# Side-chain changes in a minibinder for a bacterial imine deaminase

The target was a bacterial reactive intermediate/imine deaminase: MKKAVVTDKSPKAIGPYSQAVKISDLVFVSGQIGNDPKTGEMVKGGINVQTRQVLKNLNEVLKAAGTAEKNVLKVTVYLTNMEDFPVVNGIYGKFFSEPYPARATVQVTRLPKDAIIEIECIAYKSSSHGHADDEGCCGGCC

The starting design was a 70-residue minibinder: VLYKRTAVAYDRVRRFLQRLRRRVRRRAGGSGLGQRIIRALRRAIAALDAAFSAYSDDWFARNGWSFHHQ

Co-folded model of the target and the binder:
């Protein structure tokens, strides 16, 4: 059965969706935009600042799901202007490490709240269905 | 405060240059002069992006911001 992921460290769901859903070994993370989770407002400063915030929001959802950026398998990047891709790519490369996730990047006409970038991903995690254990961690916590 | 104002200024200039490049492409993209202007605007945007990226990286490093939560 699927489980919703909820955290207050990433923007709250404002509609009929979850921040992420996990089932078995998979986590499906909703597209993140550059909202600051503390204020609810889009960060100002253009593509550099929005990309950083998007990746921070994504990371917080991944952590709440019990996984991390190193376990991301697939990323989809949505831009309203493909000319922003070099800036995004530079920041993206500092967030992820080898082996990099599979990726698609597409230009779209518009994004929610007039965001200029949105990123969604699919990640892997160990299934802990009915076993809330942290095997291999020190002290039995992680 | 200064970072946010700098970021907004960067964004405004960047959007202006992008709009200008799109206008030139629509109106004169088939001419040699139009193509030279388009390339110059592309280089200007790239230089602006590099400068702000370096500033942004340095600012976040000095202020302890990271993608990862402690």
């Amino acid at each position: 059965m699927k489980k919703a992921v909820v955290t207050d460290k990433s923007p709250k769901a404002i509609g009929p969706y979850s921040q992420a859903v996990k089932i078995s070994d998979l986590v499906f993370v909703s597209g993140q935009i550059g909202n600051d989770p503390k204020t609810g407002e889009m960060v100002k400063g253009g593509i550099n600042v929005q990309t950083r915030q998007v990746l921070k929001n994504l990371n917080e959802v991944l952590k709440a799901a019990g996984t991390a950026e190193k376990n991301v398998l697939k990323v989809t990047v949505y831009l309203t202007n493909m000319e922003d891709f070099p800036v995004v790519n530079g920041i993206y490369g500092k967030f992820f490490s080898e082996p990099y996730p599979a990726r698609a990047t597409v230009q779209v006409t518009r994004l929610p709240k007039d965001a200029i970038i949105e990123i969604e991903c699919i990640a892997y995690k160990s299934s802990s269905h009915g076993h809330a254990d942290d095997e291999g961690c020190c002290g039995g916590c992680c | 405060v200064l970072y946010k104002r700098t970021a907004v200024a960067y964004d405004r200039v960047r959007r202006f240059l992008q709009r200008l490049r799109r206008r030139v492409r629509r109106r004169a993209g088939g001419s040699g002069l139009g193509q030279r202007i388009i390339r110059a605007l592309r280089r200007a945007i790239a230089a602006l992006d590099a400068a702000f990226s370096a500033y942004s990286d340095d600012w976040f490093a000095r202020n302890g911001w990271s993608f990862h939560h402690q």

The site was largely helical. On the target, acidic Glu83 and Asp84 lay near Asn81, while basic Arg52, Lys56 and Lys94 accompanied nonpolar Leu55, Ile91 and Phe95. A target loop, Lys44 to Gly46, led into the helix bearing Asn48 and Val49. The binder's first helix faced this loop and the acidic pair, its second helix faced target Asn48, Arg52, Val87 and Lys94, and its C-terminal loop reached the nonpolar group.

All structures and outcomes here are model-based predictions, and none has been tested experimentally. Each step mutated the running best, initially the starting design, and was compared with it. Mutations always refer to the binder.

## Step 1: p.Asp57Lys

Asp57, in the binder's second helix, formed salt bridges with target Arg52 and Lys94, and p.Asp57Lys reversed its charge. Predicted binding was reduced, and the mutation was dropped. The variant could not be placed reliably on the target, plausibly because lysine turned attraction to two basic residues into repulsion.

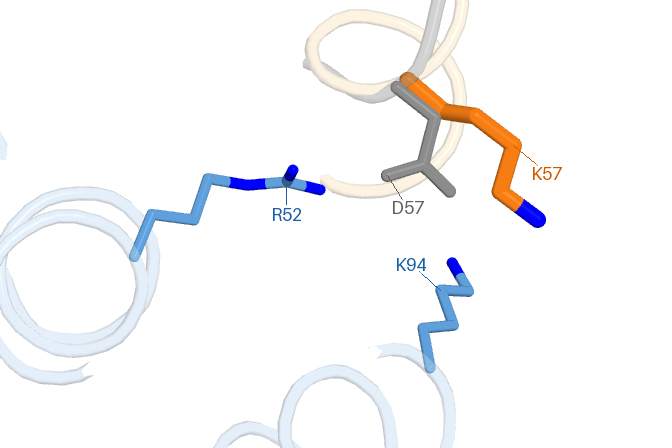
The p.Asp57Lys variant is laid onto the earlier pose beside target Arg52 and Lys94, with the old side chain gray, the new one orange and target residues blue. In every panel, a dashed line is a polar contact in that particular model; the text follows the consensus of the predictions, so the two can differ.

## Step 2: p.Phe60Tyr and p.Phe67His

Binder Phe60, in the second helix, rested against target Arg52. Binder Phe67, in the loop, touched target Arg52, Leu55, Ile91 and Phe95 and made a backbone hydrogen bond to Asn59. With both replaced, predicted binding was essentially unchanged, and neither mutation was kept.

Tyr60 still met target Arg52, but His67 found no lasting partner, and binder Tyr3 and Ala7 lost touch with target Val49 and Gly45. These contacts apparently mattered little, unless one mutation offset the other.

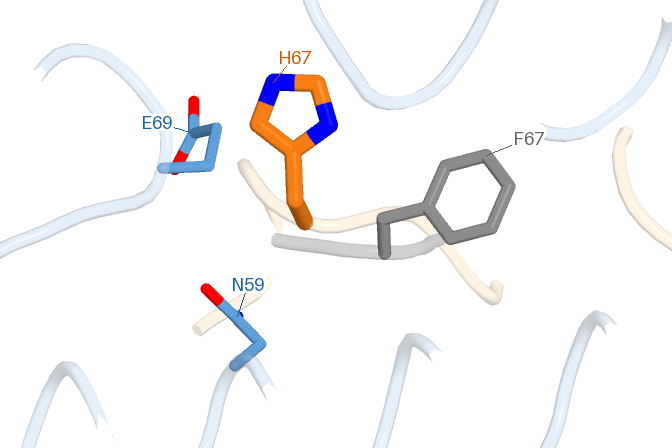
For p.Phe67His, the old binder is laid onto the new pose, with target Asn59 and Glu69 drawn.

## Step 3: p.Arg14Glu and p.Ser53Met

Arg14, in the binder's first helix, formed a salt bridge with target Asp84 and a hydrogen bond to the Glu83 backbone. Binder Ser53, in the second helix, only grazed target Asn48. The double mutant underperformed in silico and was discarded.

No dependable binding arrangement emerged. Glutamate facing an acidic patch was a plausible cause, but its effect could not be separated from that of the bulkier methionine.

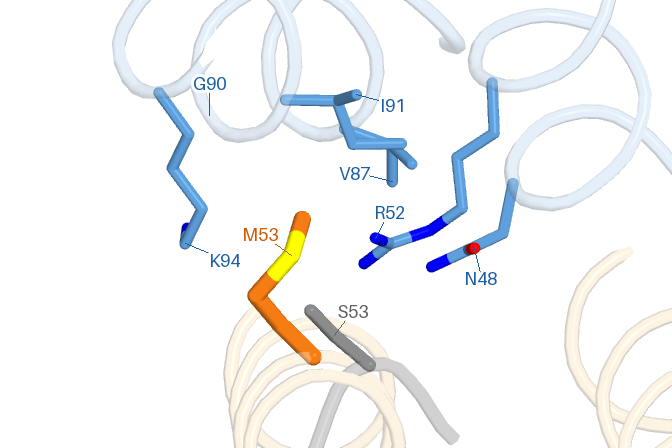
The p.Ser53Met site is shown with target residues including Asn48, Arg52, Ile91 and Lys94.

## Step 4: p.Phe67Asn

This mutation put a small amide in place of the binder ring that lay against target Arg52, Leu55, Ile91 and Phe95. Predicted binding stayed about level, so the running best stood. Asn67 made no persistent contact, and binder Ala7 left target Gly45. A residue can evidently touch many neighbors yet contribute little overall.

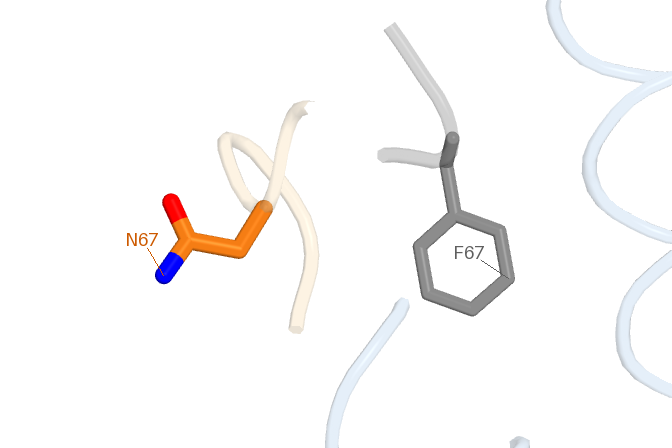
The p.Phe67Asn site is shown with the old binder laid onto the new pose and no target residue near enough to draw.

## Step 5: p.Phe60Tyr

On its own, p.Phe60Tyr added a hydroxyl to the binder ring beside target Arg52. It made no appreciable difference to predicted binding and was not retained. Tyrosine kept the arginine contact, suggesting that either ring could serve. Elsewhere, binder Phe67 reached target Lys94, while binder Ala7 lost target Gly45.

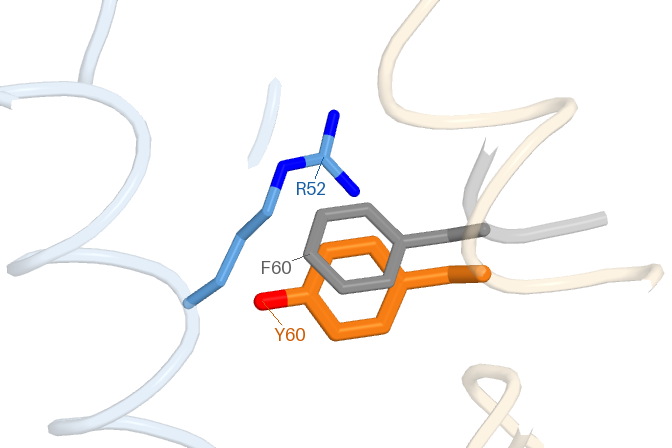
The p.Phe60Tyr mutation is shown beside target Arg52.

## Step 6: p.Ser53Asn

Binder Ser53, at the edge of contact with target Asn48, became the longer but still neutral asparagine. The variant performed much like the running best in silico and did not replace it. Asn53 hydrogen-bonded to target Asn48 and Arg52, while binder Ala7 again lost target Gly45. New hydrogen bonds may yield little when they merely replace bonds to water.

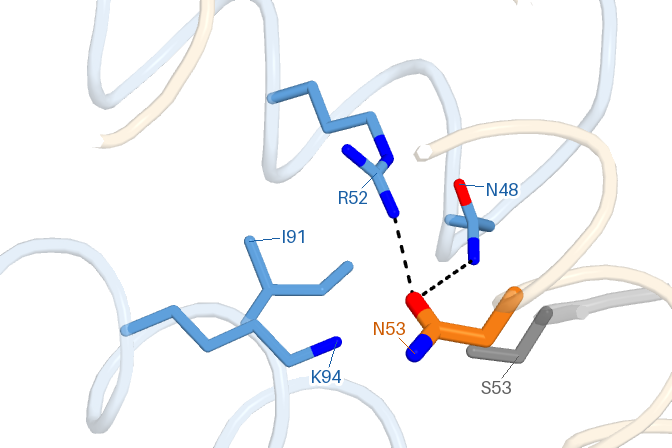
Target Asn48, Arg52, Ile91 and Lys94 are drawn around p.Ser53Asn.

## Step 7: p.Arg14Val and p.Phe67Tyr

Valine replaced the binder arginine that held target Glu83 and Asp84, and tyrosine replaced the loop phenylalanine on the target's nonpolar group. Together they were predicted to weaken binding, and both were dropped.

The model settled on no trustworthy placement. Since position 67 had tolerated larger changes, suspicion fell on losing Arg14, although this pair did not isolate it.

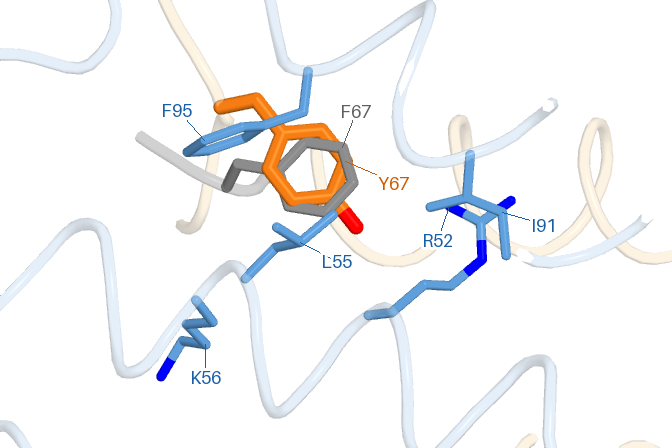
The p.Phe67Tyr mutation appears among target Arg52, Leu55, Lys56, Ile91 and Phe95.

## Step 8: p.Trp65Glu

Trp65, in the binder's loop, leaned on target Arg52 and Lys56. Exchanging it for glutamate left predicted binding roughly unchanged, and tryptophan stayed. Glu65 formed a salt bridge with target Lys56, while binder Ser56 lost its hydrogen bond to target Asn48. The new charge pair may have balanced the lost contacts.

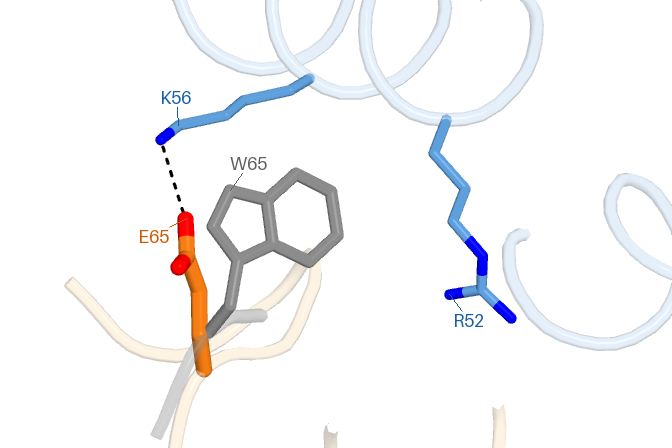
The p.Trp65Glu mutation is shown with target Arg52 and Lys56.

## Step 9: p.Arg14His

Here binder Arg14, partner of target Asp84 and the Glu83 backbone, was changed alone. Predicted binding was weaker, so arginine remained. The complex had no reliable geometry. Histidine is shorter and mostly uncharged, so this result, consistent with steps 3 and 7, suggested that the position needed arginine's reach and charge.

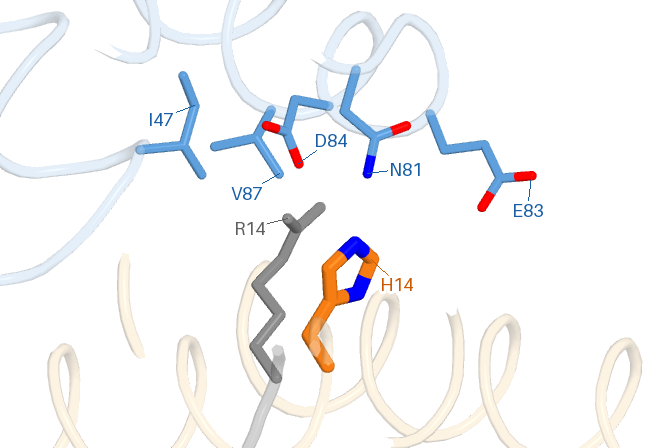
Target Ile47, Asn81, Glu83, Asp84 and Val87 are drawn around p.Arg14His.

## Step 10: p.Ser53Asp

This mutation introduced a negative charge where binder Ser53 brushed target Asn48. Predicted binding improved, and the variant became the running best.

Asp53 formed salt bridges with target Arg52 and Lys94, a hydrogen bond to Asn48 and a backbone hydrogen bond to Arg52. Binder Tyr3 and Ala7 lost their contacts with target Val49 and Gly45. Because the similarly sized asparagine had made no difference, charge was the likely source of the gain.

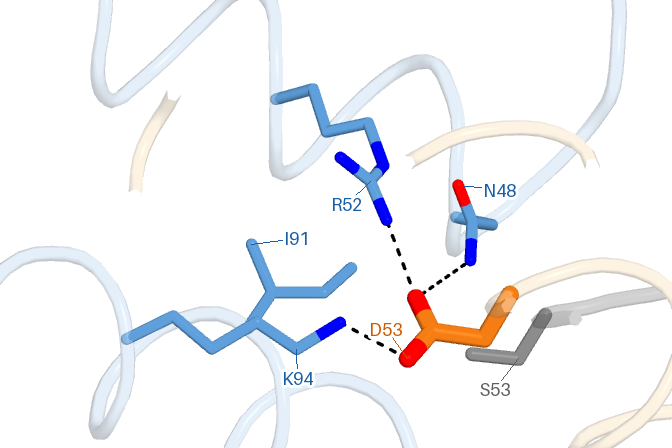
The p.Ser53Asp mutation appears with target Asn48, Arg52, Ile91 and Lys94.

## Step 11: p.Gln18Arg

In the new running best, Gln18 of the binder's first helix only skimmed target Asn81, Glu83 and Asp84. Arginine there gave comparable predicted binding and was not adopted.

Arg18 hydrogen-bonded to target Asn81 and paired with both acids, but binder Arg22 lost its salt bridge to Glu83. The added arginine may simply have competed for a patch already well supplied with positive partners.

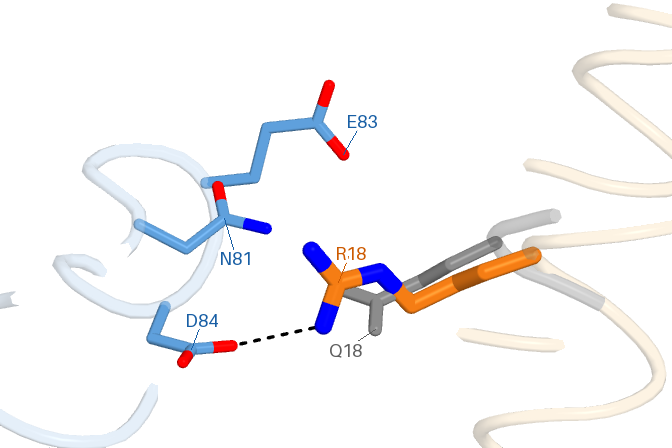
The p.Gln18Arg mutation is shown facing target Asn81, Glu83 and Asp84.

## Step 12: p.Gln18Leu

The same binder glutamine, loosely touching target Asn81 and the acidic pair, became nonpolar leucine. This variant outperformed the running best in silico and took its place. Leu18 nestled against target Glu83, perhaps covering the hydrocarbon part of that side chain while leaving its carboxylate free for nearby binder arginines.

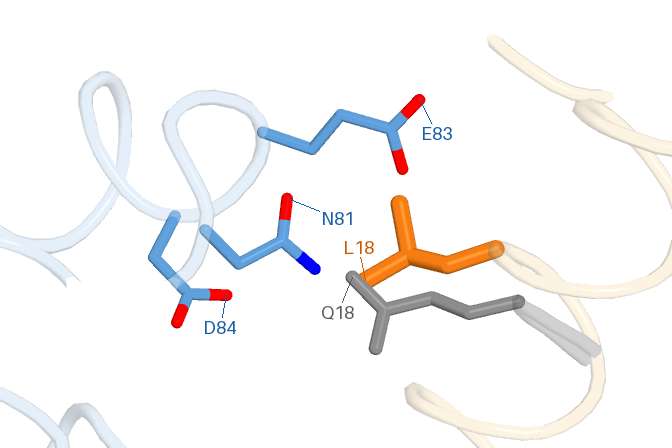
Target Asn81, Glu83 and Asp84 are drawn beside p.Gln18Leu.

## Step 13: p.Leu18Glu

Binder Leu18, lying against target Glu83, was next changed to glutamate. Predicted binding was greatly reduced, and leucine was kept. Glu18 placed a negative charge close to target Glu83 and Asp84. Repulsion was the likely reason, given that glutamine, arginine and leucine had all been accommodated there.

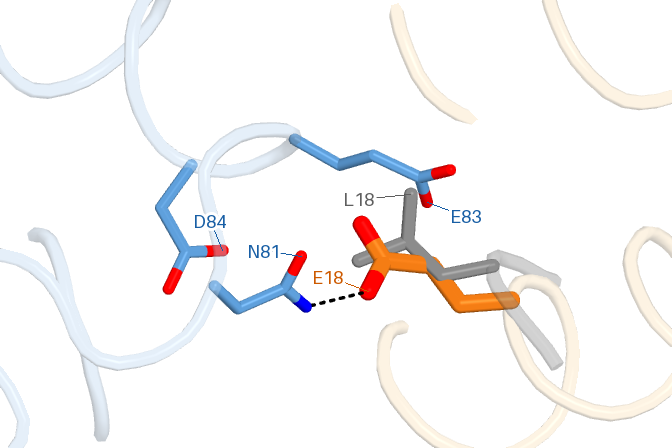
The p.Leu18Glu mutation appears with target Asn81, Glu83 and Asp84.

## Step 14: p.Tyr3Asp and p.His69Trp

Tyr3, in the binder's first helix, made only glancing contact with target Val49. His69, in the binder's loop, hydrogen-bonded to target Glu69 and also touched Phe95 and Ser97. The two mutations were predicted to diminish binding and were set aside.

Asp3 had no stable partner, and Trp69 retained only target Phe95. Binder Asp53 lost its hydrogen bond to target Asn48, and binder Phe67 parted from target Arg52 and Ile91. Either mutation, or both, could have been responsible.

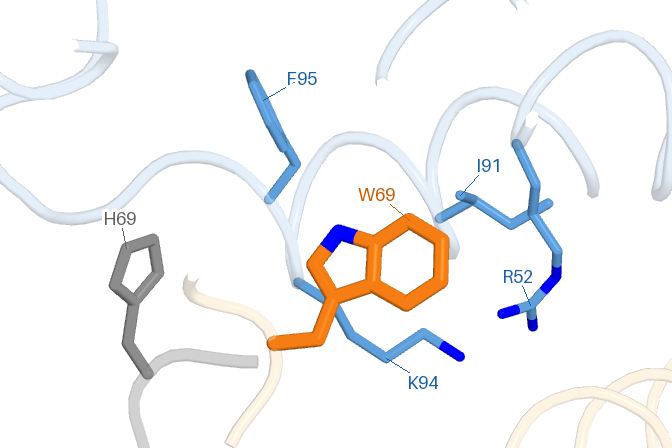
For p.His69Trp, the old binder is laid onto the new pose near target Arg52, Ile91, Lys94 and Phe95.

## Step 15: p.Lys4Glu

Lys4, in the binder's first helix, had no consistent contact with the target. Reversing its charge was predicted to boost binding, and the mutation was carried forward.

Glu4 lay against target Lys44 and formed a salt bridge with it. Binder Val8 also reached Lys44, and binder Arg25 paired with target Glu83. Replacing a like charge with an opposite one probably helped this end of the helix settle onto the target loop.

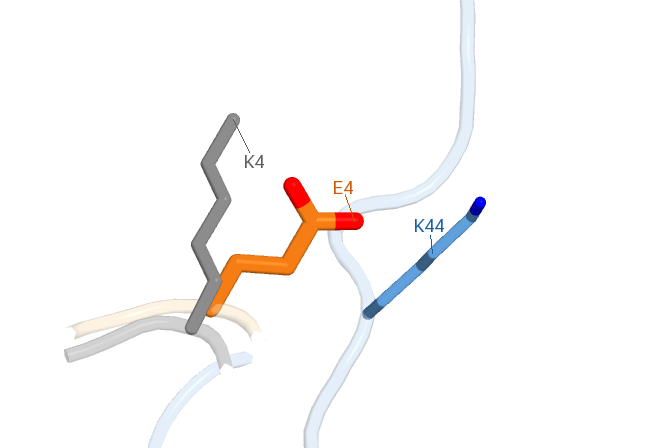
The p.Lys4Glu mutation is shown beside target Lys44.

## Step 16: p.Tyr3Phe and p.Phe60Tyr

These mutations removed a hydroxyl from binder Tyr3, now resting on target Val49, and added one to binder Phe60, beside target Arg52. Predicted binding was stronger, and both entered the running best.

Each ring kept its partner. Binder Trp65 gained contact with target Leu55, while binder Asp53 lost a hydrogen bond to target Asn48. These shifts did not clearly explain the gain. Although p.Phe60Tyr alone had been neutral, that was in an earlier design, so neither mutation could take sole credit.

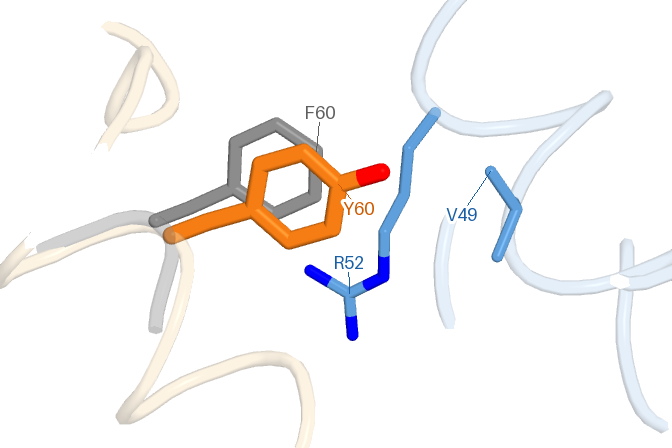
Target Arg52 and Val49 are drawn with p.Phe60Tyr.

## Step 17: p.Ser56Ala

Ser56, in the binder's second helix, hydrogen-bonded to target Asn48 and Arg52. Removing its hydroxyl was predicted to strengthen binding, and the variant became the running best.

Ala56 sat against target Arg52, and binder Asp53 regained its hydrogen bond to target Asn48, though binder Trp65 lost contact with target Asn59 and Phe95. Alanine favors helices and may have steadied this one while Asp53 satisfied the serine's former partners.

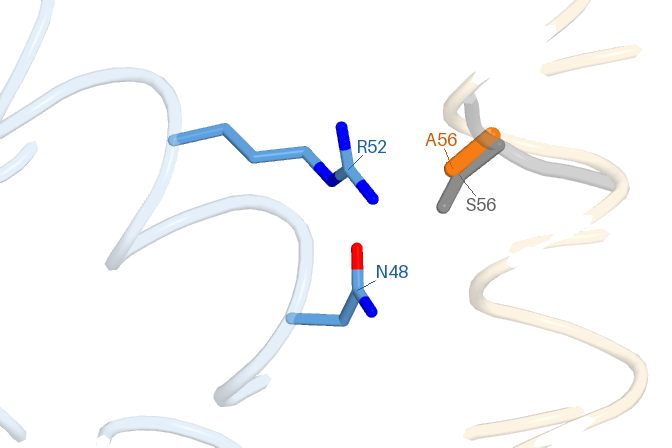
The p.Ser56Ala mutation appears with target Asn48 and Arg52.

## The resulting design

The best design overall came from step 17: VLFERTAVAYDRVRRFLLRLRRRVRRRAGGSGLGQRIIRALRRAIAALDAAFDAYADDWYARNGWSFHHQ

It carried p.Tyr3Phe, p.Lys4Glu, p.Gln18Leu, p.Ser53Asp, p.Ser56Ala and p.Phe60Tyr. Its predicted binding was far stronger than that of the starting design, and its interface was modelled with confidence.

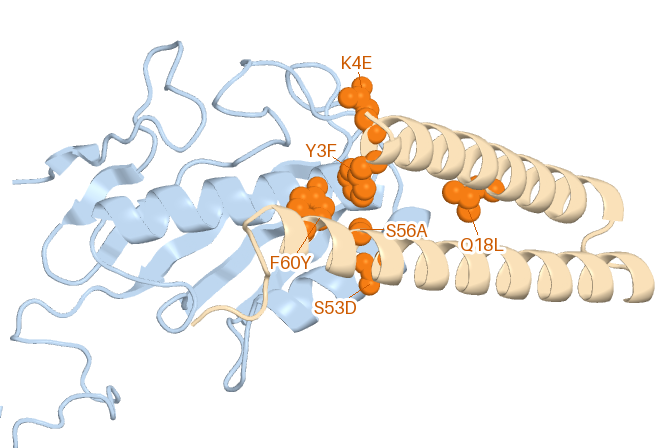
The whole final complex is shown with the target pale blue, the binder pale orange and side chains that differ from the start as orange spheres.

## What this target wants from a binder

The predictions favored charges matched to each part of the site. Binder Asp53 and Asp57 served target Arg52 and Lys94, and binder Glu4 served target Lys44. At the target's acidic pair, binder Arg14 appeared to be the anchor, supported by Arg21 and Arg22.

Around these charges, the predictions favored leucine at binder position 18, alanine at 56, and the combination of Phe3 and Tyr60 against target Val49 and Arg52. Binder loop positions 65 and 67 tolerated polar replacements, and extra polar contacts, as with Asn53 or Arg18, did not guarantee a gain. The predictions argued against replacing binder Arg14, putting lysine at 57 and, above all, placing an acidic side chain at 18 beside target Glu83 and Asp84.